The binder covered a mostly helical surface of an RNA polymerase sigma factor of the sigma-70 family from Portibacter, a surface where polar and charged side chains lay beside aliphatic and aromatic ones.

The target sequence, possibly a single domain of the protein: MSKDKNLIYLEGIKTRNSKVIQEIYDDILPGITSWVKQNGGQLDDAKDLFQEMIISIYKKQQQGEFELTCTFWSYSLVVCRNLWFAKNRKKDKIKYQEDVGSDHVSLDLDMQSTIEQQEQIMIYRKHFNSLAEKCQKVLSMFFAKVKMSEIAKKLDTSEAYIKKKKFKCKEELVSRIKADALYEELSEL

The starting design, a 65-residue minibinder: MKDELIKQFREFVKEFKSSNNEKARRFVSSFEGMVEDFLKNPDVSEEEAKEYLQGFMGYAYVRYQ

Folding the sequences together gives this model.
Amino acid sequence: MSKDKNLIYLEGIKTRNSKVIQEIYDDILPGITSWVKQNGGQLDDAKDLFQEMIISIYKKQQQGEFELTCTFWSYSLVVCRNLWFAKNRKKDKIKYQEDVGSDHVSLDLDMQSTIEQQEQIMIYRKHFNSLAEKCQKVLSMFFAKVKMSEIAKKLDTSEAYIKKKKFKCKEELVSRIKADALYEELSEL
Amino acid sequence: MKDELIKQFREFVKEFKSSNNEKARRFVSSFEGMVEDFLKNPDVSEEEAKEYLQGFMGYAYVRYQ
């Protein structure tokens, strides 16, 4: 799947363009369905999860900008898988509490929390991808737990330089993320 | 195969579960299973798994470290 279609899909959702929305279903839902069936679900489960994801995107677009830093396919798979897991966890809790007493836990709240967490990760990726290439390389190796000595060897430089560069790159990244209006909204959760 | 990514994630989980930051511990506990299942999913390419894991771990380090 190409990121080039992201803008077309997102505009179609924002404007409720039924032709584009049908194209999204035609292009993306079959793969989601395959995953759901391999994980104990049915076609109708996949349709429900996918519809929930589309509605969530629409709601966020009405509140402000919604941008993707990965392909729509990758976003869809991650969100639908996370919603599937949350749905199954919620079902187990509901069954247990019905056996002991009446105490309902809203499935919609769990799905919303899952979607909000994915959005937090997307905010990070947006700003990480806007960093200079050297910052992306240094931070990526650091997050992958590559030792400073190995990073220095790979980039043909000193450990002291890498340590200083990592610090500056991380500070720039944090500054950009904290300046994002959507980050401030999500950080209160 | 994505075995190296899964090993990397498990080391990350150990680090965050031992953190003094309660929010960091809860974050990792909430998503550990979902992230590992995503990495193991055969329909997810190694490159997509790597990009997702990098995003997840990077976000956590920035947010909770």
């Amino acid at each position: 799947m190409s990121k080039d279609k992201n803008l077309i899909y997102l505009e179609g959702i924002k404007t409720r363009n039924s032709k584009v929305i049908q194209e999204i279903y035609d292009d993306i839902l079959p793969g989601i369905t395959s995953w759901v069936k391999q994980n104990g679900g049915q076609l109708d489960d996949a349709k429900d999860l996918f519809q929930e994801m589309i509605i969530s995107i629409y709601k966020k677009q009405q509140q402000g900008e919604f941008e993707l830093t990965c392909t729509f396919w990758s976003y869809s798979l991650v969100v639908c898988r996370n919603l599937w897991f949350a749905k199954n966890r919620k079902k187990d809790k509901i069954k247990y509490q019905e056996d002991v007493g009446s105490d309902h836990v809203s499935l919609d709240l769990d799905m919303q929390s899952t979607i909000e967490q994915q959005e937090q990760i997307m905010i990070y990726r947006k700003h990480f991808n806007s960093l200079a290439e050297k910052c992306q390389k240094v931070l990526s190796m650091f997050f992958a737990k590559v030792k400073m000595s190995e990073i220095a060897k790979k980039l043909d430089t000193s450990e002291a330089y890498i340590k200083k560069k990592k610090f500056k790159c991380k500070e720039e990244l944090v500054s950009r993320i904290k300046a994002d209006a959507l980050y401030e909204e999500l950080s209160e959760l | 195969m994505k075995d190296e990514l899964i090993k990397q994630f498990r080391e990350f989980v150990k680090e965050f579960k031992s953190s003094n930051n309660e929010k960091a511990r809860r974050f990792v506990s909430s998503f550990e299973g979902m992230v590992e299942d995503f990495l193991k999913n055969p329909d997810v390419s190694e490159e997509e798994a790597k990009e997702y894991l990098q995003g997840f771990m990077g976000y956590a380090y920035v947010r909770y470290q």

Every structure and change in binding described here was predicted by computation, and none was observed in an experiment. At each step, mutations were made in the best design so far, called the incumbent, and the result was compared with it.

## Step 1: Position 62

Val62Ala, in the binder's third helix, underperformed the starting design in silico and was dropped. Alanine offers less hydrophobic surface than valine, but neither design could be placed reliably on the target, so no lost contact could be blamed.

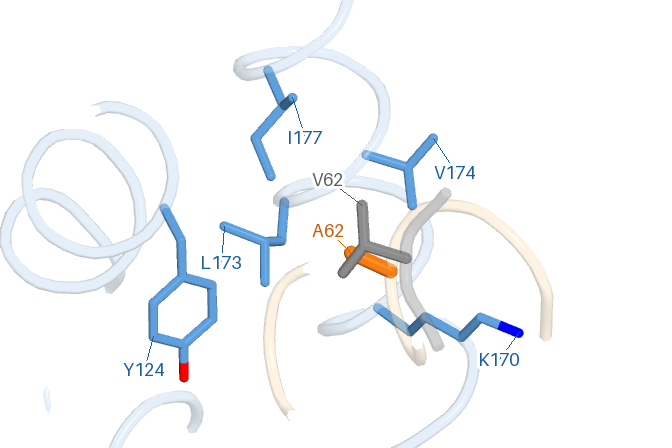
Val62Ala, with the old side chain in gray, the new one in orange, and target residues Tyr124, Lys170, Leu173, Val174 and Ile177 in blue. In every panel, a dashed line is a polar contact in that particular model; some don't hold up in repeat predictions, and the text doesn't count them.

## Step 2: Positions 31 and 38

Phe31Val + Phe38Met left computed binding about where it was, and the pair was not kept. Two aromatic rings in the second helix gave way to smaller hydrophobic groups, while the binder's placement remained uncertain.

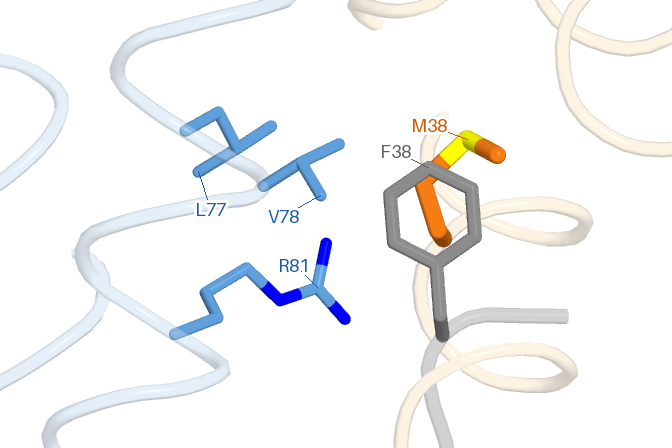
Phe38Met, shown with target residues Leu77, Val78 and Arg81.

## Step 3: Position 34

Met34Asn was predicted to be neither helpful nor harmful, so methionine stayed. Putting a short polar amide in the second helix was a substantial chemical change, but there was no dependable interface in which to interpret it.

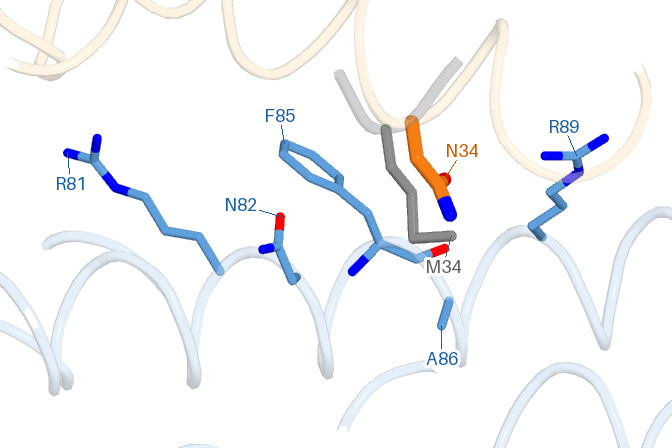
Met34Asn alongside the target's Arg81, Asn82, Phe85, Ala86 and Arg89.

## Step 4: Positions 31 and 44

Phe31Leu + Val44Tyr was about level with the incumbent by the score and was set aside. The second helix lost a ring and a loop gained one, with no clear binding arrangement before or after.

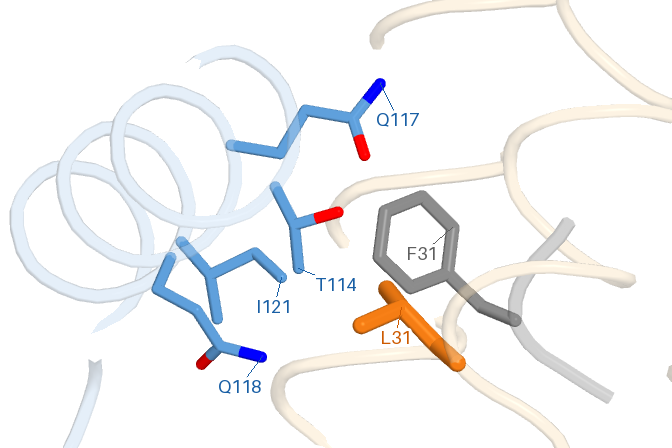
Phe31Leu with Thr114, Gln117, Gln118 and Ile121 of the target.

## Step 5: Position 43

With Asp43Ser, computed binding hardly moved, and the incumbent stood. Removing a negative charge from this binder loop did not resolve how the two proteins met.

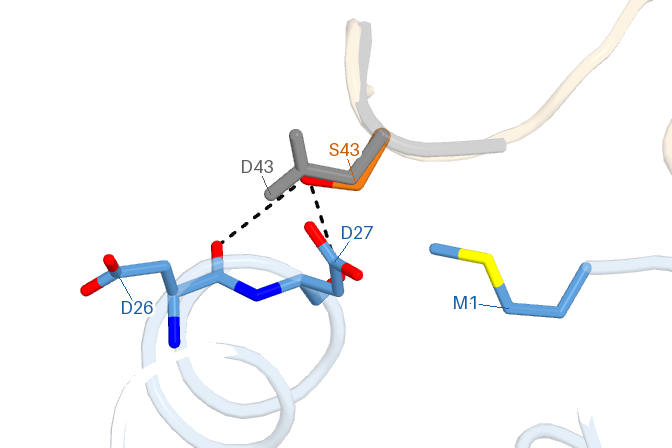
Asp43Ser, with the old binder overlaid on the new pose and target residues Met1, Asp26 and Asp27 drawn.

## Step 6: Position 34

Met34Ile performed much like the starting design in silico and was not adopted. Unlike asparagine, isoleucine kept the position hydrophobic, yet it too left the docking unsettled.

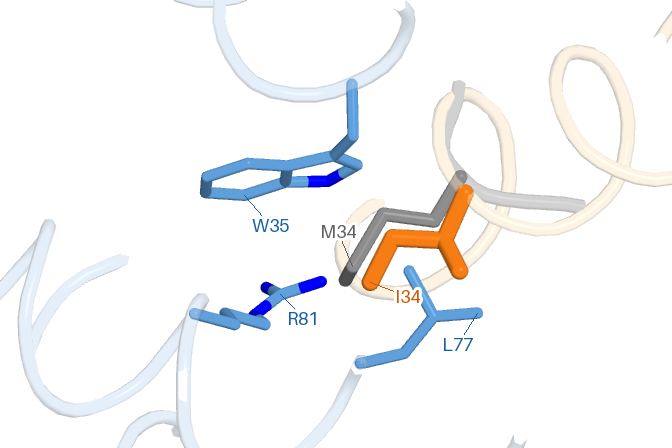
Met34Ile and the target's Trp35, Leu77 and Arg81, with the old binder superimposed on the new pose.

## Step 7: Position 31

Phe31His was predicted to be harmless but brought no benefit, so phenylalanine remained. Histidine supplied a smaller, more polar ring, again without a trustworthy model of the complex.

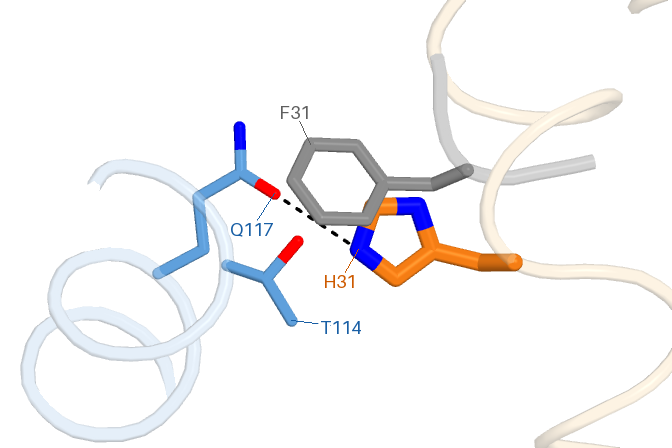
Phe31His beside target residues Thr114 and Gln117.

## Step 8: Position 27

Phe27Met was neither superior nor inferior by the score, leaving the starting design as the incumbent. A flexible chain replaced a rigid ring in the second helix, and target contacts could be assigned to neither.

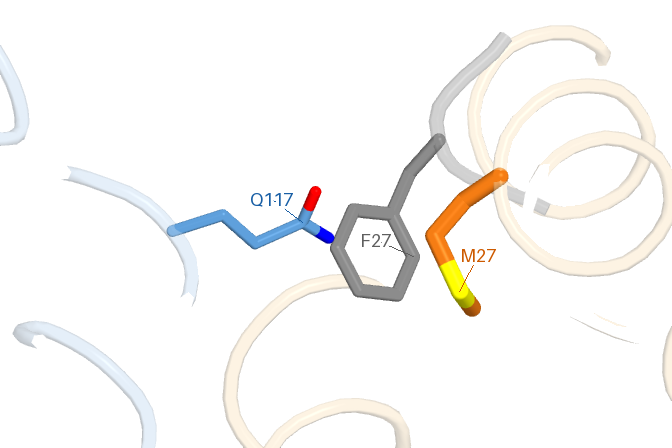
Phe27Met, shown with the target's Gln117.

## Step 9: Positions 59 and 63

Tyr59Phe + Arg63Met outperformed the starting design in silico and became the incumbent. The binder now took up a well-defined position. In its third helix, Phe59 rested against the target's Gln120, Ile121 and Tyr124, while Met63 grazed the target's Val174, Ile177, Lys178 and Tyr183.

Both mutations removed polar groups, a hydroxyl in one case and a charged guanidinium in the other. Such groups are costly to pull out of water unless they find a partner, so nonpolar replacements plausibly suited this largely hydrophobic patch better. Because the two arrived together, neither could be credited alone.

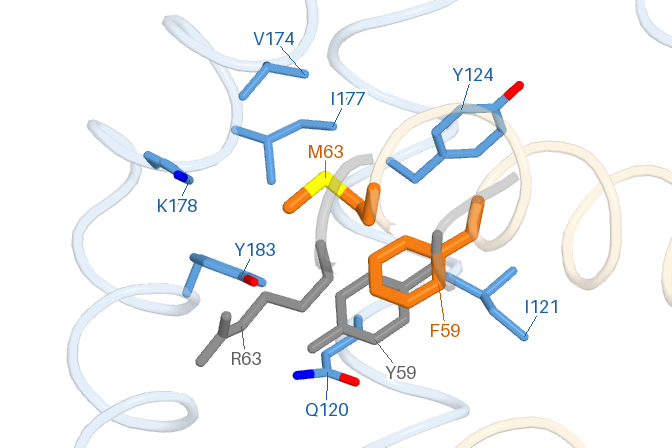
Tyr59Phe + Arg63Met among target residues Gln120, Ile121, Tyr124, Val174, Ile177, Lys178 and Tyr183.

## Step 10: Positions 48 and 58

Glu48Gln + Gly58Leu sent computed binding down sharply and was rejected. In the incumbent's third helix, Glu48 had hydrogen-bonded to the target's Thr71 and Ser74, and Gly58 had lain just within reach of the target's Tyr124 and Phe143. The variant could no longer be placed reliably.

A glycine facing two rings may have left too little room for leucine. Neutralizing the glutamate could also have weakened its hydrogen bonds, and this step did not separate the two explanations.

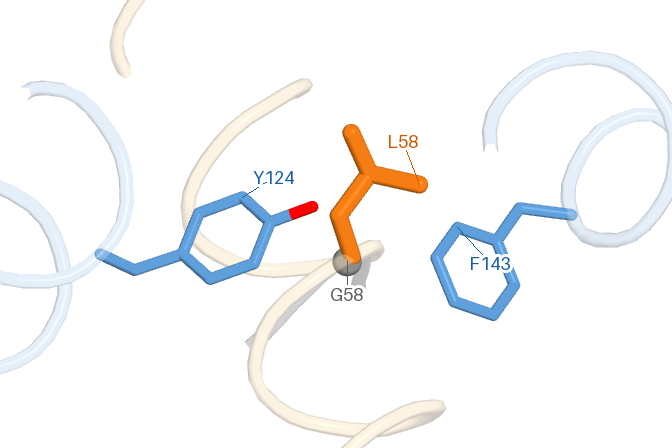
Gly58Leu with the target's Tyr124 and Phe143.

## Step 11: Positions 43 and 56

Asp43Glu + Phe56Thr roughly matched the incumbent in silico and was not carried forward. The binder's Asp43 had leaned on the target's Trp73, whereas the longer glutamate only brushed that residue and the target's Gly31 and Ser34. Likewise, the binder's Phe56 had packed against the target's Ile121, which the smaller threonine scarcely reached.

Elsewhere, the binder's Met34 gained contact with the target's Phe85, and the binder's Phe38 with the target's Leu77 and Arg81. These gains may have offset the looser fit at the mutated sites.

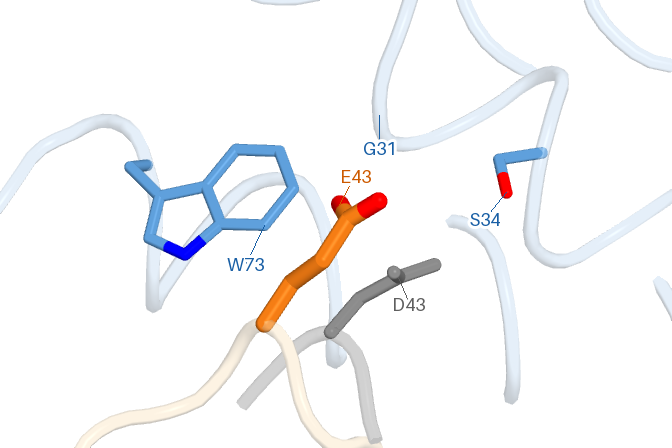
Asp43Glu alongside target residues Gly31, Ser34 and Trp73.

## Step 12: Positions 58 and 59

Gly58Trp + Phe59Val was predicted to be very harmful, and the incumbent stayed. The binder's Gly58 had skimmed the target's Tyr124 and Phe143, and its neighbor Phe59 had covered the target's Gln120, Ile121 and Tyr124. Afterward, no dependable docking remained.

Crowding by tryptophan would fit the earlier result with leucine at position 58, but valine may also have been too short to replace the ring at 59. Either or both could have caused the drop.

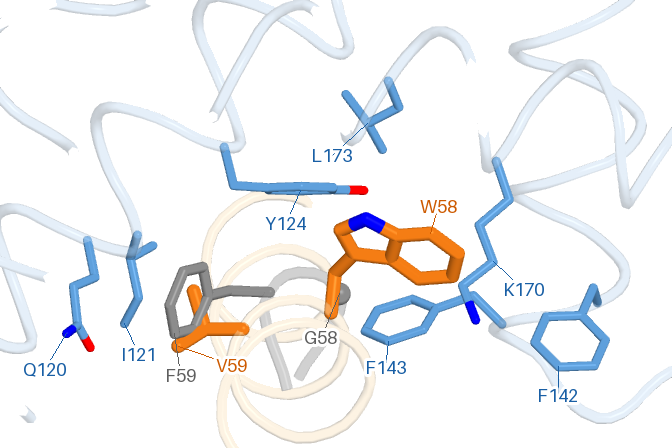
Gly58Trp + Phe59Val with target residues including Gln120, Ile121, Tyr124 and Phe143.

## Step 13: Position 31

Computed binding went up with Phe31Tyr, which joined the incumbent. Phenylalanine had sat against the target's Thr114 and Gln117, and tyrosine now lay on Ser113 and Gln117. The binder's Tyr52 also gained packing with the target's Gln117 and Ile121, as did the binder's Phe59 with the target's Tyr183.

A hydroxyl-tipped ring probably suited this polar stretch while preserving aromatic packing, although no new hydrogen bond appeared at this step. Valine, leucine and histidine had been tried here before the binder had a settled position, so their neutral results were not a direct comparison.

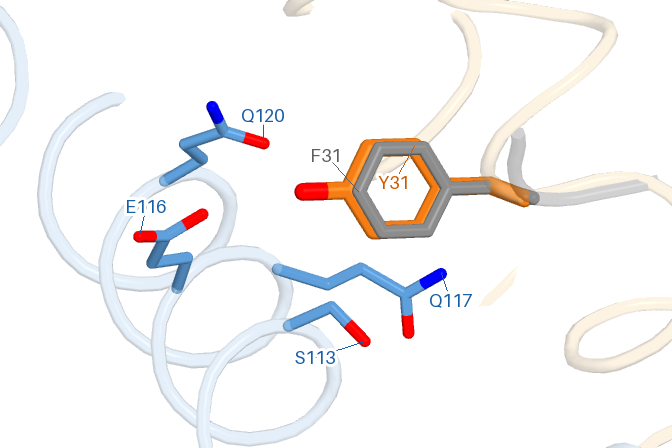
Phe31Tyr and the target's Ser113, Glu116, Gln117 and Gln120, with the old binder laid over the new pose.

## Step 14: Position 30

Ser30Lys was superior by the score and was kept. Serine, in the second helix, had made no consistent contact with the target, whereas lysine formed a salt bridge with the target's Glu116. Nearby, the binder's Tyr31 gained hydrogen bonds to the target's Glu116 and Gln120, and the binder's Phe27 settled against that same glutamine.

Lysine had both the reach and the positive charge to engage the glutamate, and this link may have steadied the neighboring side chains.

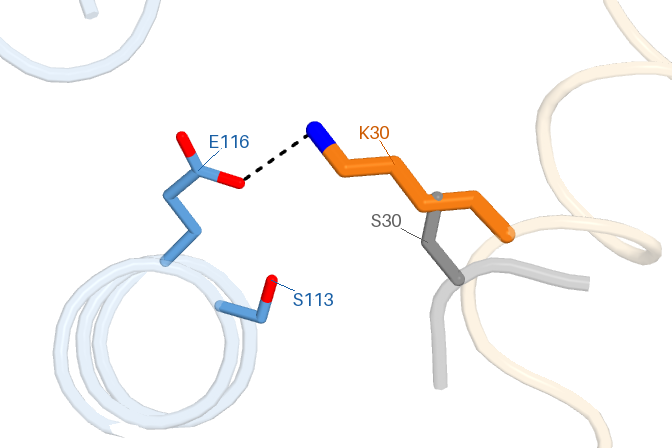
Ser30Lys beside Ser113 and Glu116 of the target.

## Step 15: Positions 59 and 62

Phe59Glu + Val62Ser underperformed by a wide margin in silico and was discarded. In the incumbent, Phe59 had pressed against the target's Gln120 and Tyr124, and Val62 had nestled among the target's Phe143, Leu173 and Val174. The variant's placement was uncertain.

Offering a carboxylate and a small hydroxyl group to this surface likely sacrificed hydrophobic packing. That reading agreed with the gain from making the same helix less polar in step 9, though each mutation's share was unknown.

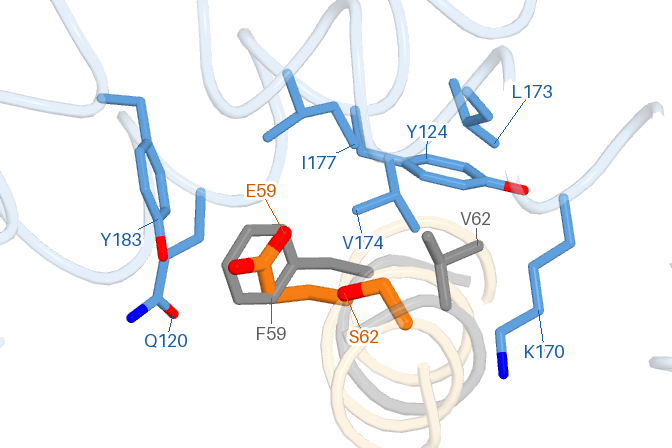
Phe59Glu + Val62Ser overlaid on the earlier design's pose, with target residues including Gln120, Tyr124, Leu173 and Val174.

## Step 16: Position 27

Phe27Trp was inferior by the score, so phenylalanine was retained. The old ring had packed against the target's Gln120, and tryptophan hydrogen-bonded to that residue instead. A new hydrogen bond need not be a net gain, since both partners give up bonds to water. The bulkier ring may also have fitted less well, but the contacts did not establish the cause.

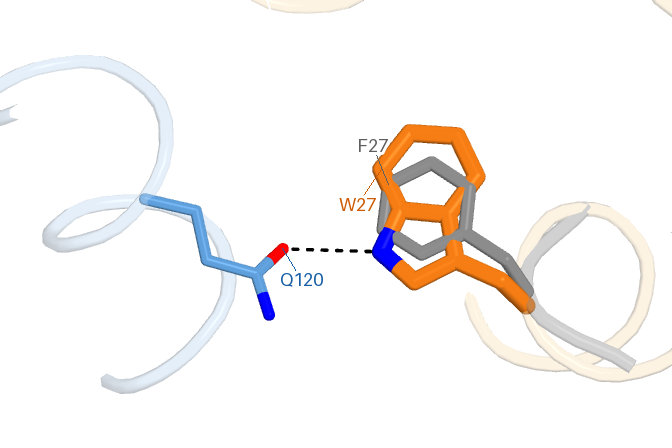
Phe27Trp and the target's Gln120, with the old binder superimposed on the new pose.

## Step 17: Positions 55 and 56

Gly55Leu + Phe56Thr was predicted to be helpful, and both mutations entered the incumbent. The binder's Gly55 had made only glancing contact with the target's Ile121, Tyr124 and Arg125, and leucine packed against them all. At binder position 56, packing against the target's Gln117 and Ile121 dwindled to a light touch.

Other contacts shifted too. The binder's Arg26 and Phe27 came to rest on the target's Leu189, with Arg26 also hydrogen-bonding to its backbone. The binder lost the packing of Phe27 against the target's Gln120, the hydrogen bond from Tyr31 to the target's Glu116, and a backbone hydrogen bond from Glu51 to the target's Arg125.

Leucine filling unused space was a plausible explanation, especially as Phe56Thr had belonged to a neutral pair in step 11. Neither mutation was tested alone, however, and the smaller threonine might have helped make room.

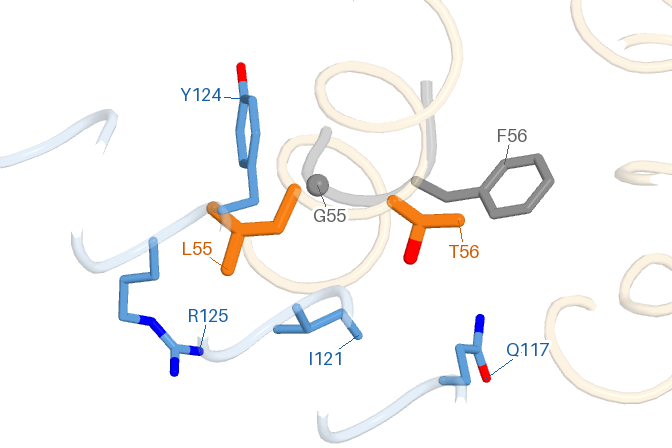
Gly55Leu + Phe56Thr with target residues Gln117, Ile121, Tyr124 and Arg125.

## The resulting design

The best design was the incumbent after step 17, carrying Ser30Lys + Phe31Tyr + Gly55Leu + Phe56Thr + Tyr59Phe + Arg63Met. It far outperformed the starting design in silico, and its interface was predicted with confidence.

Its sequence: MKDELIKQFREFVKEFKSSNNEKARRFVSKYEGMVEDFLKNPDVSEEEAKEYLQLTMGFAYVMYQ

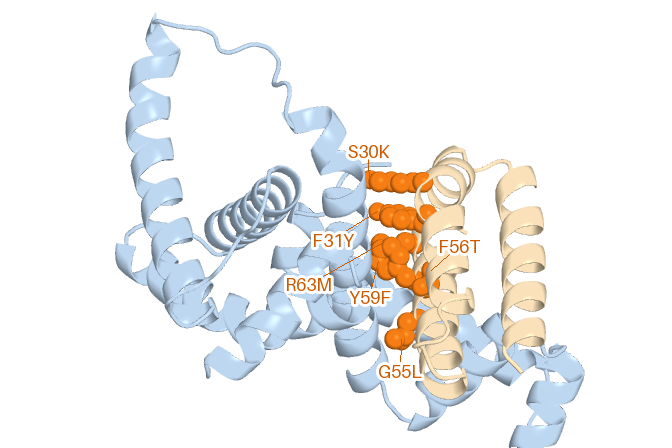
The whole final complex, with the target in pale blue, the binder in pale orange, and side chains that differ from the start as orange spheres.

## What this target wanted from a binder

The predictions favored a hydrophobic face on the binder's third helix. That meant leucine at 55 against the target's Ile121, Tyr124 and Arg125, phenylalanine at 59 against Gln120 and Tyr124, valine at 62 among Tyr124, Phe143, Leu173 and Val174, and methionine at 63 against Ile177, Lys178 and Tyr183.

Along the target's polar stretch, they favored a long, positive side chain at binder position 30 to meet Glu116, and a tyrosine at 31 to pack on Ser113 and Gln117 while hydrogen-bonding to Gln120. Both gains were isolated by single mutations. Unchanged binder residues rounded out the modelled interface, though these were never tested: Glu15 and Glu51 formed salt bridges with the target's Lys145 and Arg125, respectively, and Tyr52 and Tyr61 hydrogen-bonded to the target's Gln117 and Lys145.

The predictions disfavored alanine at binder position 62, tryptophan at 27, and polar replacements at 59 and 62 together. They also argued against bulk at 58, although it was only tried alongside other mutations. The binder's Gly55 and Gly58 both lay lightly against the target, yet only the variant that enlarged Gly55 raised computed binding, so a glycine at this interface did not always mean there was room to fill.